Target, a cupredoxin domain-containing protein from Sphingomonadaceae: MKHIAYLAVAVALIAPSAAQNPARVEIVLANFKFTPSAISLKAGQPVTLHFVNQGSGGHDFTAPEFFKAATMDTATRAKLGKKGRIDLSAGDSADVTLTPKVGNYKVKCGHFLHAGFGMTGTIIVS

Starting design, a 64-residue minibinder: PDFRMDAAKVKAMSPDEAERFIKREVRKYIRENPERAKEEGYTEGQVTDKNIRDIVRQIAQAEQ

The predicted pose of the binder on its target:
């Protein structure tokens, strides 16, 4: 719009596409843990997951069944790939916007031995 | 079974003791649970002195 008319802009932005309205849930990756380690989400309600690696080394958030069940746009799905993980270098962050499906899902860090030392979690979508 | 190790126990060891302990336990797990280790991505090729020293260092530093 050139959109001189007040009207055209409001319609495009106010209602809701999944990204702009959603609550943000922060997930901190530190050496050998996720914070929080138990993540509660509402089924069918869009959410932005904000991952922050505050550790001194690389970590990931691997939850293939959670990401497989969720709805997300094609670009986001392509970035996750079939392994269903978010891989972050030390100090990096990322946002993933999705609509989760009801279920209980396991999470782990896939870096060598990290899950064995306790870098695991759960996602409960109810 | 999944591989599990107590970080507090390892942190209480000297670095040399921790390296020997982790290396032994990971190798034991791989030998005794080859299909599960493969599913988890654990291989003998990952059990190098460098990788084990890196884990020991990370454990010593991670709990602030």
């Amino acid at each position: 719009m050139k959109h001189i008319a007040y009207l055209a802009v409001a319609v495009a932005l106010i209602a809701p596409s999944a990204a702009q309205n959603p609550a943000r849930v922060e997930i901190v990756l530190a050496n050998f843990k996720f914070t929080p380690s138990a993540i509660s989400l509402k089924a069918g309600q869009p959410v932005t997951l904000h991952f922050v690696n505050q550790g001194s080394g690389g970590h990931d958030f691997t939850a293939p069944e959670f990401f497989k069940a969720a709805t997300m746009d094609t670009a986001t799905r392509a970035k996750l790939g079939k392994k269903g993980r978010i891989d972050l270098s030390a100090g990096d962050s990322a946002d993933v916007t999705l609509t989760p499906k009801v279920g209980n899902y396991k999470v782990k860090c896939g870096h060598f031995l990290h899950a064995g030392f306790g870098m695991t979690g759960t996602i409960i979508v109810s | 079974p999944d591989f599990r190790m107590d970080a507090a126990k390892v942190k209480a060891m000297s670095p040399d003791e921790a390296e020997r302990f982790i290396k032994r336990e990971v190798r034991k797990y791989i030998r005794e649970n080859p299909e599960r280790a493969k599913e988890e991505g654990y291989t003998e090729g990952q059990v190098t002195d460098k990788n084990i020293r890196d884990i020991v260092r990370q454990i010593a530093q991670a709990e602030q």

The site centers on the target's loop residues Phe112 and Leu113 and the helical stretch from His114 to Phe117. Around them lie Asn31, Phe32 and Ser56 in other loops and Lys108 on a strand. All structures and outcomes here come from a prediction model, so real binding may differ. Each mutant alters the binder and is compared with the parent, the best design up to that point.

## Mutant 1: I22K

Ile22, in the binder's second helix, rests against target Phe117. With I22K, predicted binding is far weaker, and the model finds no reliable pose. The likely cause is a charged side chain placed where an aromatic ring needs a nonpolar partner.

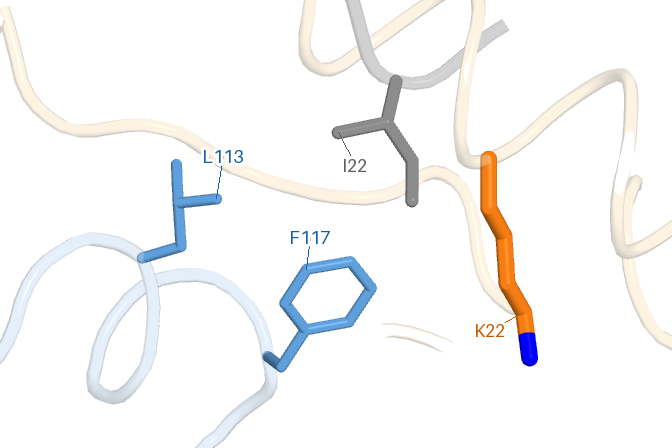
I22K near target Leu113 and Phe117, with the old side chain gray, the new one orange and target residues blue. Throughout, dashed lines are the polar contacts of just the one model drawn; the description keeps to bonds found in a majority of the models.

## Mutant 2: D6S and I52Q

Binder Asp6 is a loop residue with no lasting target contact, while Ile52 in helix 4 grazes target Phe112 and Leu113. The mutant scores far below the parent. No dependable pose emerges, so the contacts offer no explanation, though either change might disturb the binder's own fold.

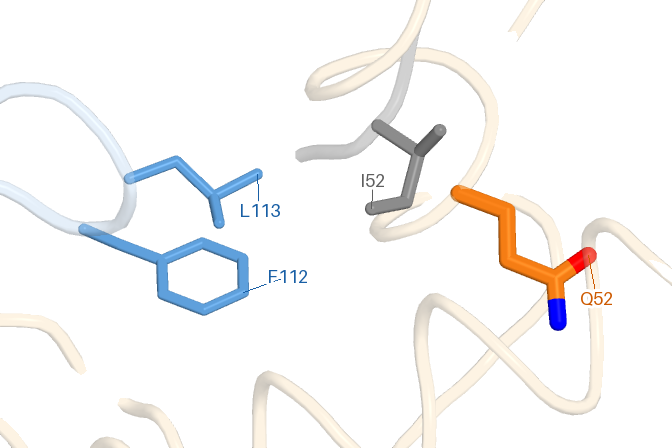
I52Q beside target Phe112 and Leu113.

## Mutant 3: F3Y and R4I

In the binder's N-terminal loop, Phe3 packs against target Leu113 and Gly116, and Arg4 just brushes Gly116. This pair is predicted to bind worse. Tyr3 moves to target Phe117 and Gly118, while Ile4 lies against Gly116 and forms a backbone hydrogen bond with it. Binder Tyr42 and Glu63 also gain hydrogen bonds, but these may not make up for the ring leaving Leu113.

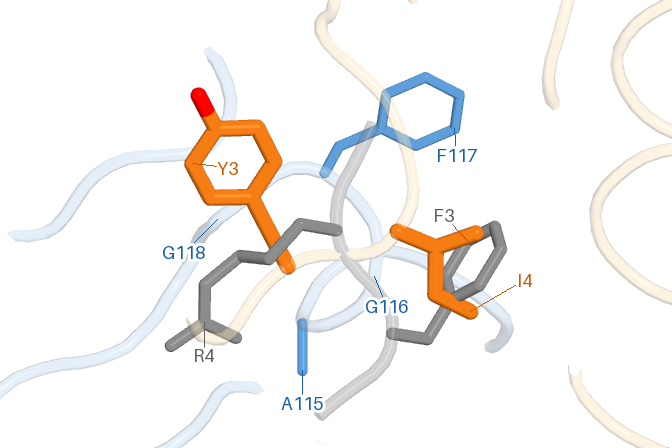
F3Y and R4I near target Gly116, Phe117 and Gly118, with the old binder overlaid on the new pose.

## Mutant 4: A7G and Q58E

Ala7 in helix 1 lightly touches target Phe117. Gln58 in helix 4 lies against target Phe32 and hydrogen-bonds to His114. Predicted binding is essentially unchanged, and the parent stays. Gly7 still grazes the ring and Glu58 keeps both interactions, probably because glutamate matches glutamine's shape and can also accept a hydrogen bond.

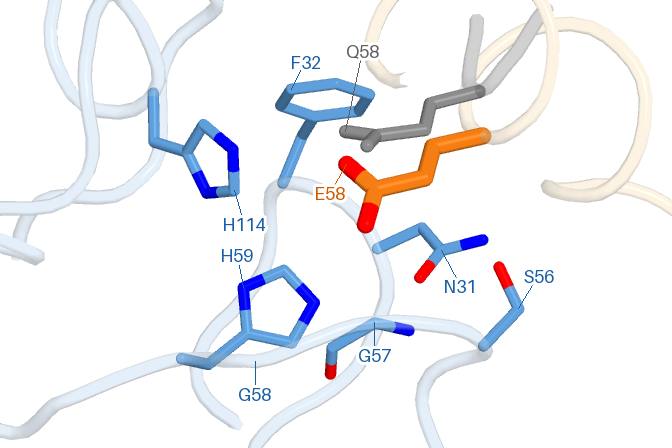
Q58E among target Phe32, His59 and His114.

## Mutant 5: V10I and Q46L

Val10 in helix 1 contacts target Phe117, and the binder's loop residue Gln46 contacts Phe112. The mutant scores level with the parent and is not kept. Ile10 and Leu46 meet the same rings, while binder Gln58 loses its hydrogen bond to target His114. The extra nonpolar surface seems to bring no net benefit.

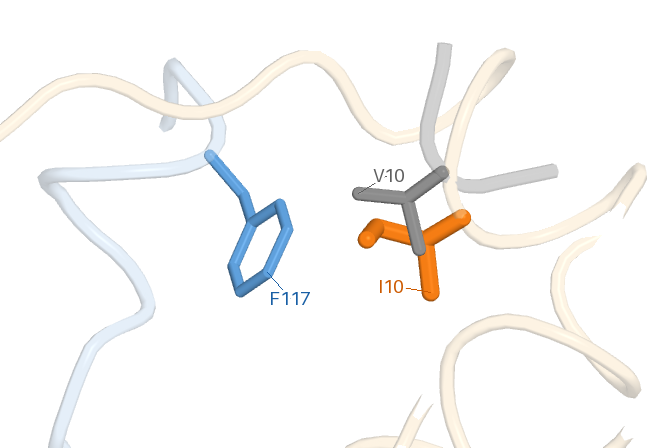
V10I next to target Phe117.

## Mutant 6: Y29W

Tyr29 sits in the binder's helix 2 and makes no consistent contact with the target. Y29W is predicted to stabilize the complex, and this mutant becomes the parent. Trp29 has no steady target contact either, so the interface doesn't explain the gain. Better packing within the binder is one possibility.

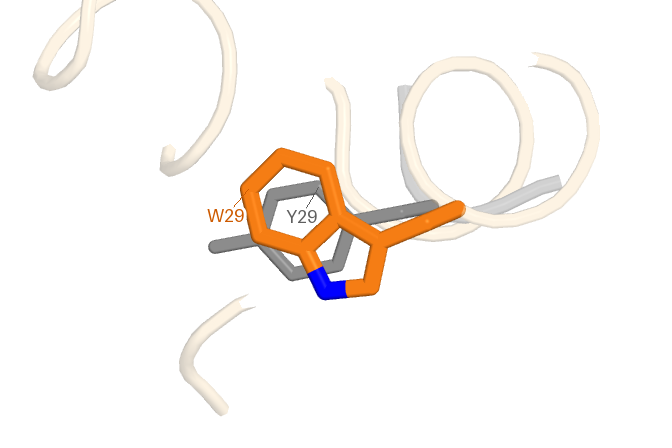
Y29W, with no target residue close enough to draw.

## Mutant 7: I22E

Binder Ile22, which packs against target Phe117, now becomes glutamate. The mutant is predicted to bind much worse. Glu22 holds no stable contact, and the binder shifts on the target. Since both charges fare badly here, the position probably needs hydrophobic character.

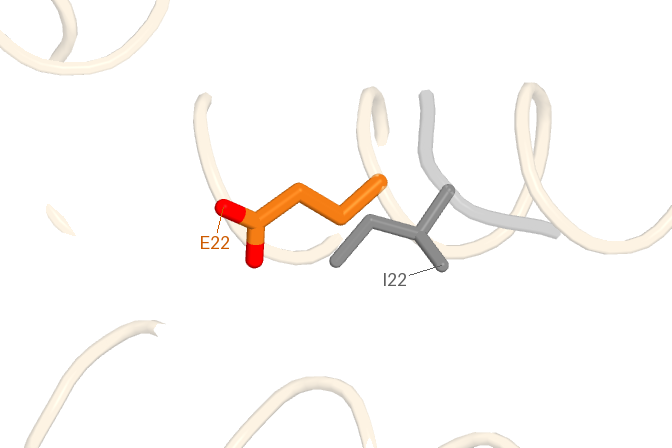
I22E, with the old binder overlaid on the new pose and no target residue near enough to show.

## Mutant 8: V26E

Val26, a turn further along helix 2, leans on target Leu113. V26E is predicted to destabilize the complex strongly. Glu26 still reaches Leu113, and binder Asn51 picks up contact with target Phe112. Touching is apparently not enough, as a carboxylate against leucine likely gives up water without gaining a polar partner.

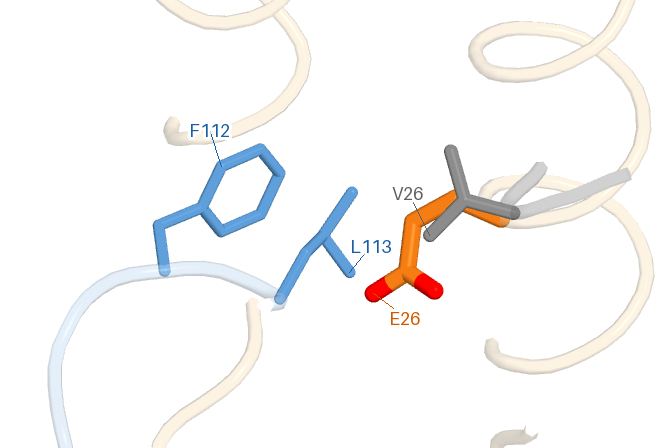
V26E beside target Phe112 and Leu113.

## Mutant 9: A7L and Q61E

Binder Ala7 only skims target Phe117, and Gln61 in helix 4 hydrogen-bonds to target Ser56. Predicted binding is stronger, so both mutations are carried forward. Leu7 reaches target Phe32 and Phe117, Glu61 keeps the Ser56 bond, and binder Gln58 gains one to target His59. Leucine filling space beside the rings is a plausible reason, but neither mutation is tested alone.

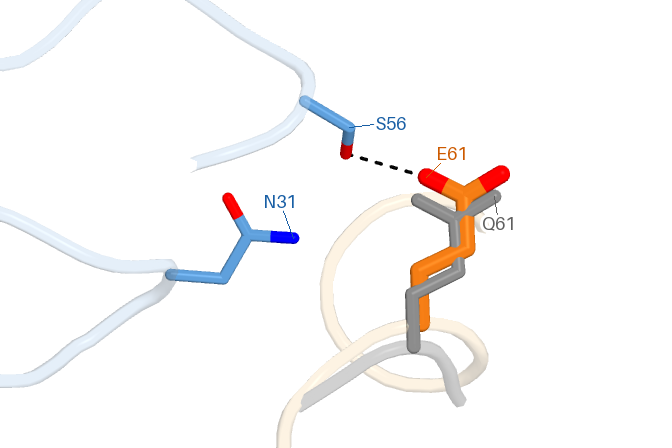
Q61E near target Asn31 and Ser56.

## Mutant 10: I22V, I59L and E61R

Binder Ile22 contacts target Phe117, Ile59 in helix 4 contacts Phe32 and Phe117, and Glu61 bonds to Ser56. The triple mutant scores below the parent. Leu59 and Arg61 keep their partners, but the shorter Val22 only grazes target Leu113 and Phe117. Binder Gln58 also lets go of target Asn31 while bonding to His114. Looser packing at position 22 could contribute, though the effects can't be separated.

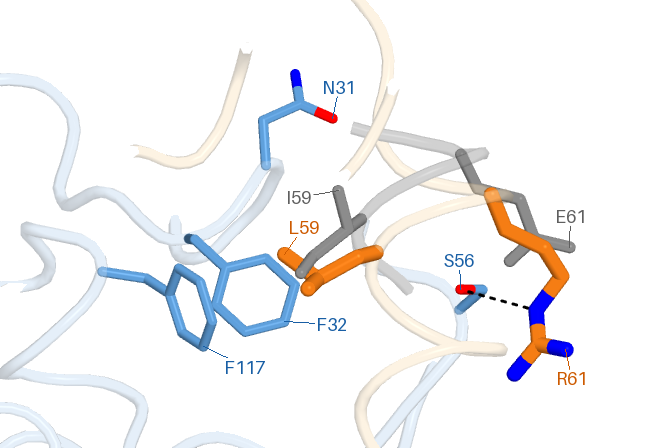
I59L and E61R near target Phe32, Ser56 and Phe117.

## Mutant 11: F3G and V47T

Binder Phe3 lies against target Leu113, and Val47, in the loop before helix 4, is at the fringe of target Phe112. Predicted binding is much weaker. Gly3 barely reaches target Gly116, Thr47 has no steady contact, and the pose moves. Binder Ile22 trades Phe117 for Phe112, Val26 leaves Leu113, and Glu40 loses its salt bridge to target Lys108. The Phe3 ring may help hold the binder in register.

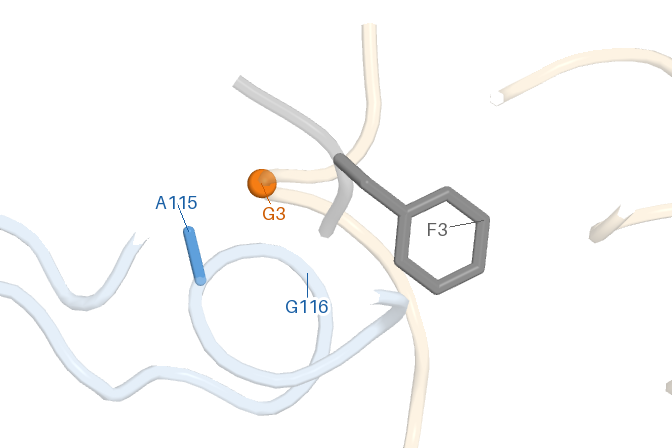
F3G near target Ala115 and Gly116, with the old binder superimposed on the new pose.

## Mutant 12: V26A, E40M and G41E

Binder Val26 touches target Leu113, Glu40 in helix 3 forms a salt bridge with target Lys108, and the loop residue Gly41 has no regular partner. This mutant is predicted to bind better and becomes the parent.

Ala26 still contacts Leu113, Met40 packs along Lys108, and Glu41 forms a new salt bridge with target Arg85. Binder Ile30 and Val47 now pack against target Phe112, and Phe3 against Gly116, although Leu7 leaves Phe117. A smaller nonpolar residue at 26 may let the binder settle closer while Glu41 replaces the lost charge pair, but the credit belongs to the set.

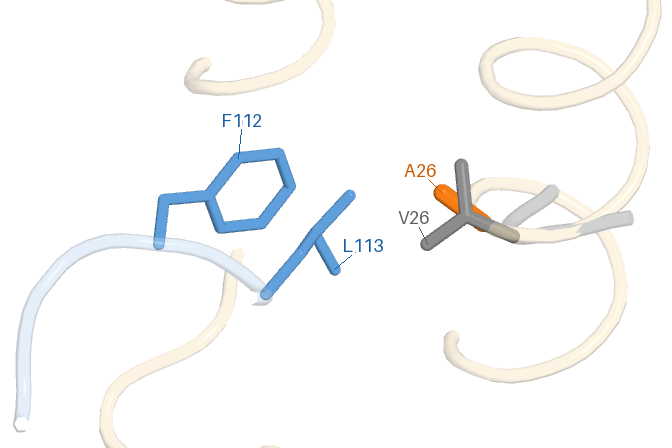
V26A next to target Phe112 and Leu113.

## Mutant 13: M40Y, T43I and Q46F

Binder Met40 lies along target Lys108, while Thr43 grazes target Phe112 and Gln46 packs against it. Together these mutations are predicted to destabilize the complex greatly. All three new side chains gather on Phe112, with Phe46 also reaching target His111. Binder Tyr42 loses Phe112, Ala26 loses Leu113, and the Glu41 bridge to Arg85 breaks. The added bulk probably crowds out better-fitting contacts.

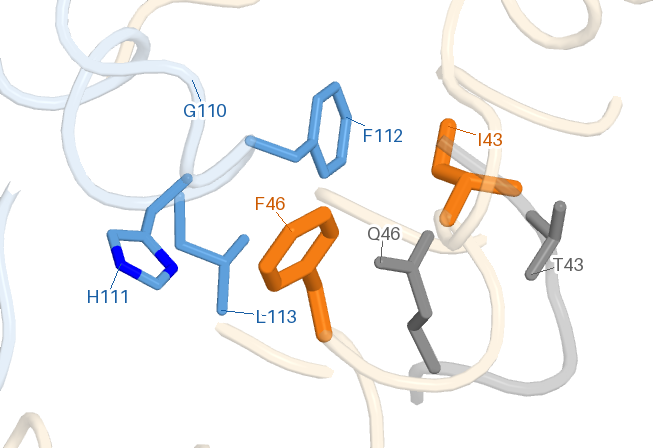
Q46F and T43I around target His111 and Phe112.

## Mutant 14: I30H and A62G

Ile30 in helix 2 packs against target Phe112, and Ala62 near the binder's C-terminus brushes target Asn31. The mutant scores far below the parent. Both new residues keep those contacts, yet binder Phe3, Val10 and Ala26 lose target Gly116, Phe117 and Leu113, respectively. A polar ring may fit poorly at position 30, or glycine may loosen the end of helix 4.

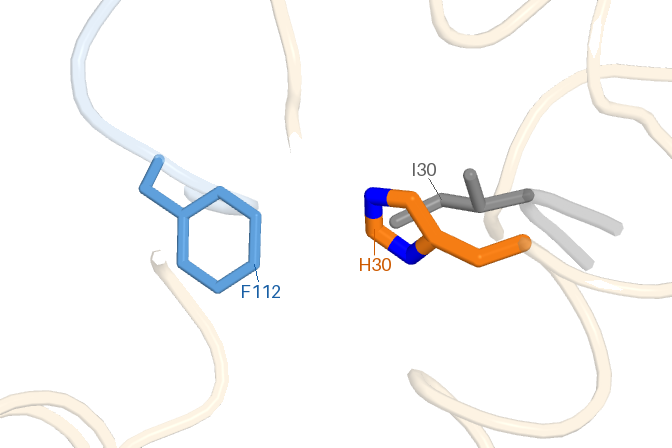
I30H against target Phe112.

## Mutant 15: F3R, E39A and Q58V

Binder Phe3 covers target Leu113 and Gly116, and Glu39 in helix 3 just reaches Lys108. Binder Gln58 packs against target Asn31 and Phe32, bonding to Asn31 through its backbone and also to His59. Predicted binding falls sharply. Arg3 bonds to the Gly116 backbone and touches Phe117 but abandons Leu113, while Ala39 still grazes Lys108. Val58 keeps everything except the His59 bond, and binder Ile55 comes off target Phe117. Lost hydrophobic cover and the missing bond could both matter.

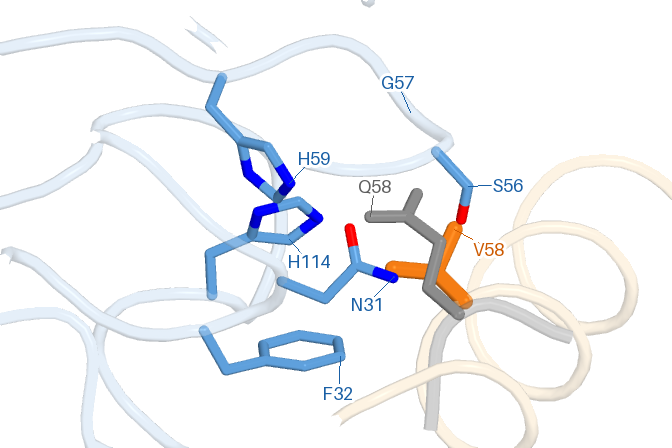
Q58V among target Asn31, Phe32 and His59.

## Mutant 16: F3N and Q58H

Binder Phe3, on target Leu113 and Gly116, and binder Gln58, against Asn31, Phe32 and His59, are replaced again. This pair is predicted to bind far worse. Asn3 only skims Gly116, and His58 retains just Phe32. Binder Met40, Ile55 and Arg57 lose contacts too. Asparagine is probably too small and polar to cover Leu113, and histidine may lack glutamine's flexible reach.

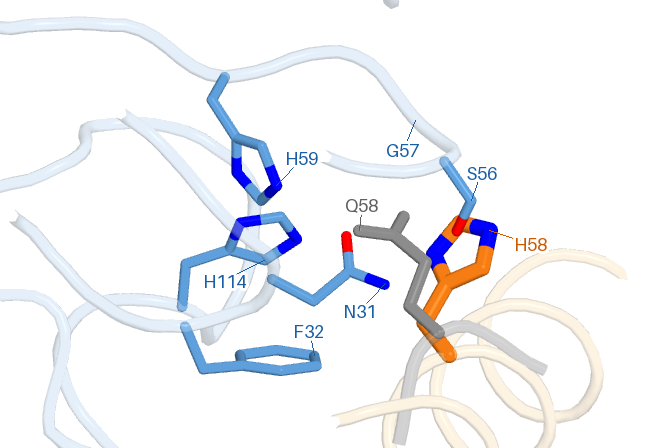
Q58H near target Asn31, Phe32 and His59.

## Mutant 17: F3I, Q46H and I55F

Binder Phe3 contacts target Leu113 and Gly116, Gln46 contacts Phe112, and Ile55 in helix 4 sits against Leu113 and Phe117. The mutant lands far below the parent. Ile3 keeps only Leu113, His46 stays on Phe112, and Phe55 adds target Phe32 and His114 to its partners. However, binder Ile22 loses Phe117 and Met40 loses Lys108, suggesting that the larger ring displaces other contacts.

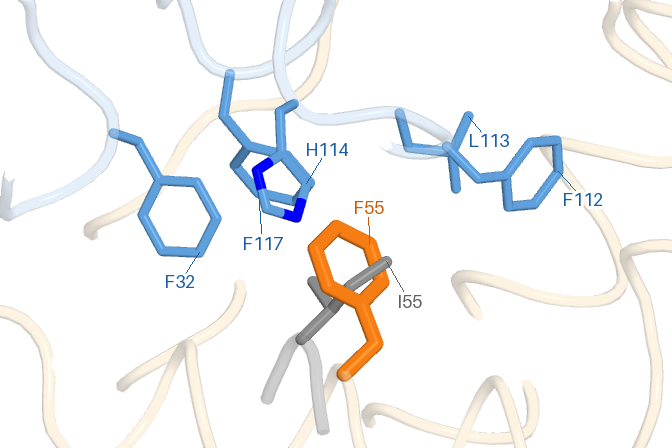
I55F among target Phe32, Leu113, His114 and Phe117.

## Mutant 18: I55W, R57Q and A62S

Binder Ile55 spans target Leu113 and Phe117, Arg57 in helix 4 hydrogen-bonds to the side chain and backbone of Ser56, and Ala62 grazes Asn31. Predicted binding is far weaker. Trp55 adds target Phe112 and Ser62 packs against Asn31, but Gln57 has no steady partner. Binder Val10 and Ile22 both leave Phe117. As with Phe55, crowding is a reasonable guess, here compounded by the lost Ser56 bonds.

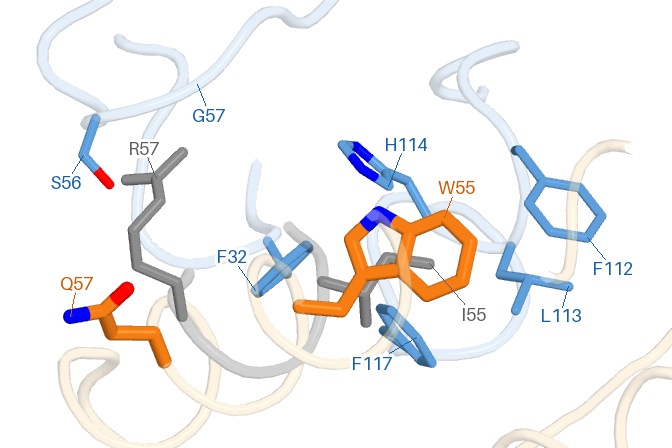
I55W and R57Q near target Ser56, Phe112, Leu113 and Phe117.

## Mutant 19: M40Q and Y42R

Binder Met40 rests on target Lys108. The binder's loop residue Tyr42 packs against target Phe112 and Leu113 and hydrogen-bonds to the Leu113 backbone. These mutations are predicted to destabilize the complex. Gln40 barely touches Leu113, Arg42 finds no lasting contact, and the pose shifts. Binder Thr43 and Glu44 gain polar links to Lys108, which seem a poor trade for the packing lost at Phe3, Ala26, Ile30 and Tyr42.

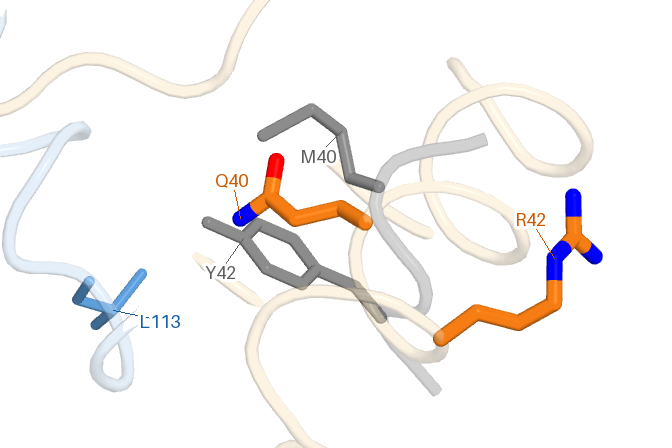
Y42R and M40Q near target Leu113, with the old binder overlaid on the new pose.

## The best design

The best is mutant 12, which carries A7L, V26A, Y29W, E40M, G41E and Q61E. It scores far above the starting design, and its interface is predicted with confidence.

Final sequence: PDFRMDLAKVKAMSPDEAERFIKREARKWIRENPERAKEMEYTEGQVTDKNIRDIVRQIAEAEQ

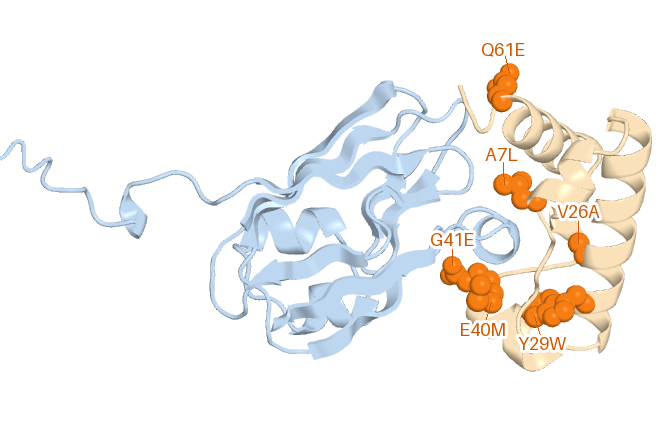
The final complex, with the target pale blue, the binder pale orange and side chains that differ from the start as orange spheres.

## What this target wants

The predictions favor a close-fitting nonpolar surface around target Phe32, Phe112, Leu113 and Phe117. Binder Met5, Val10, Ile22, Ile55 and Ile59 surround Phe117, with Leu7 and Ile59 on Phe32. Leu113 is covered by binder Phe3, Ala26, Tyr42 and Ile55, and Phe112 by Ile30, Tyr42, Gln46 and Val47. The preferred side chains are isoleucine at 22 and 55, something small and nonpolar at 26, phenylalanine at 3 and tyrosine at 42. Most of these preferences come from combined mutations and remain tentative.

Polar groups are favored at the rim, where binder Glu41 pairs with target Arg85, Arg57 and Glu61 bond to Ser56, and Gln58 bonds to Asn31 and His59. Binder Met5 adds a backbone bond to target Gly116, and methionine can serve at 40 beside target Lys108. Trp29 helps in the model without steady target contact.

The clearest thing to avoid is either charge at binder position 22 or a negative one at 26, each shown by a single mutation. The predictions also disfavor designs that replace Phe3, put an aromatic ring at 55 or pile bulky residues onto target Phe112, where new contacts repeatedly come at the expense of existing ones.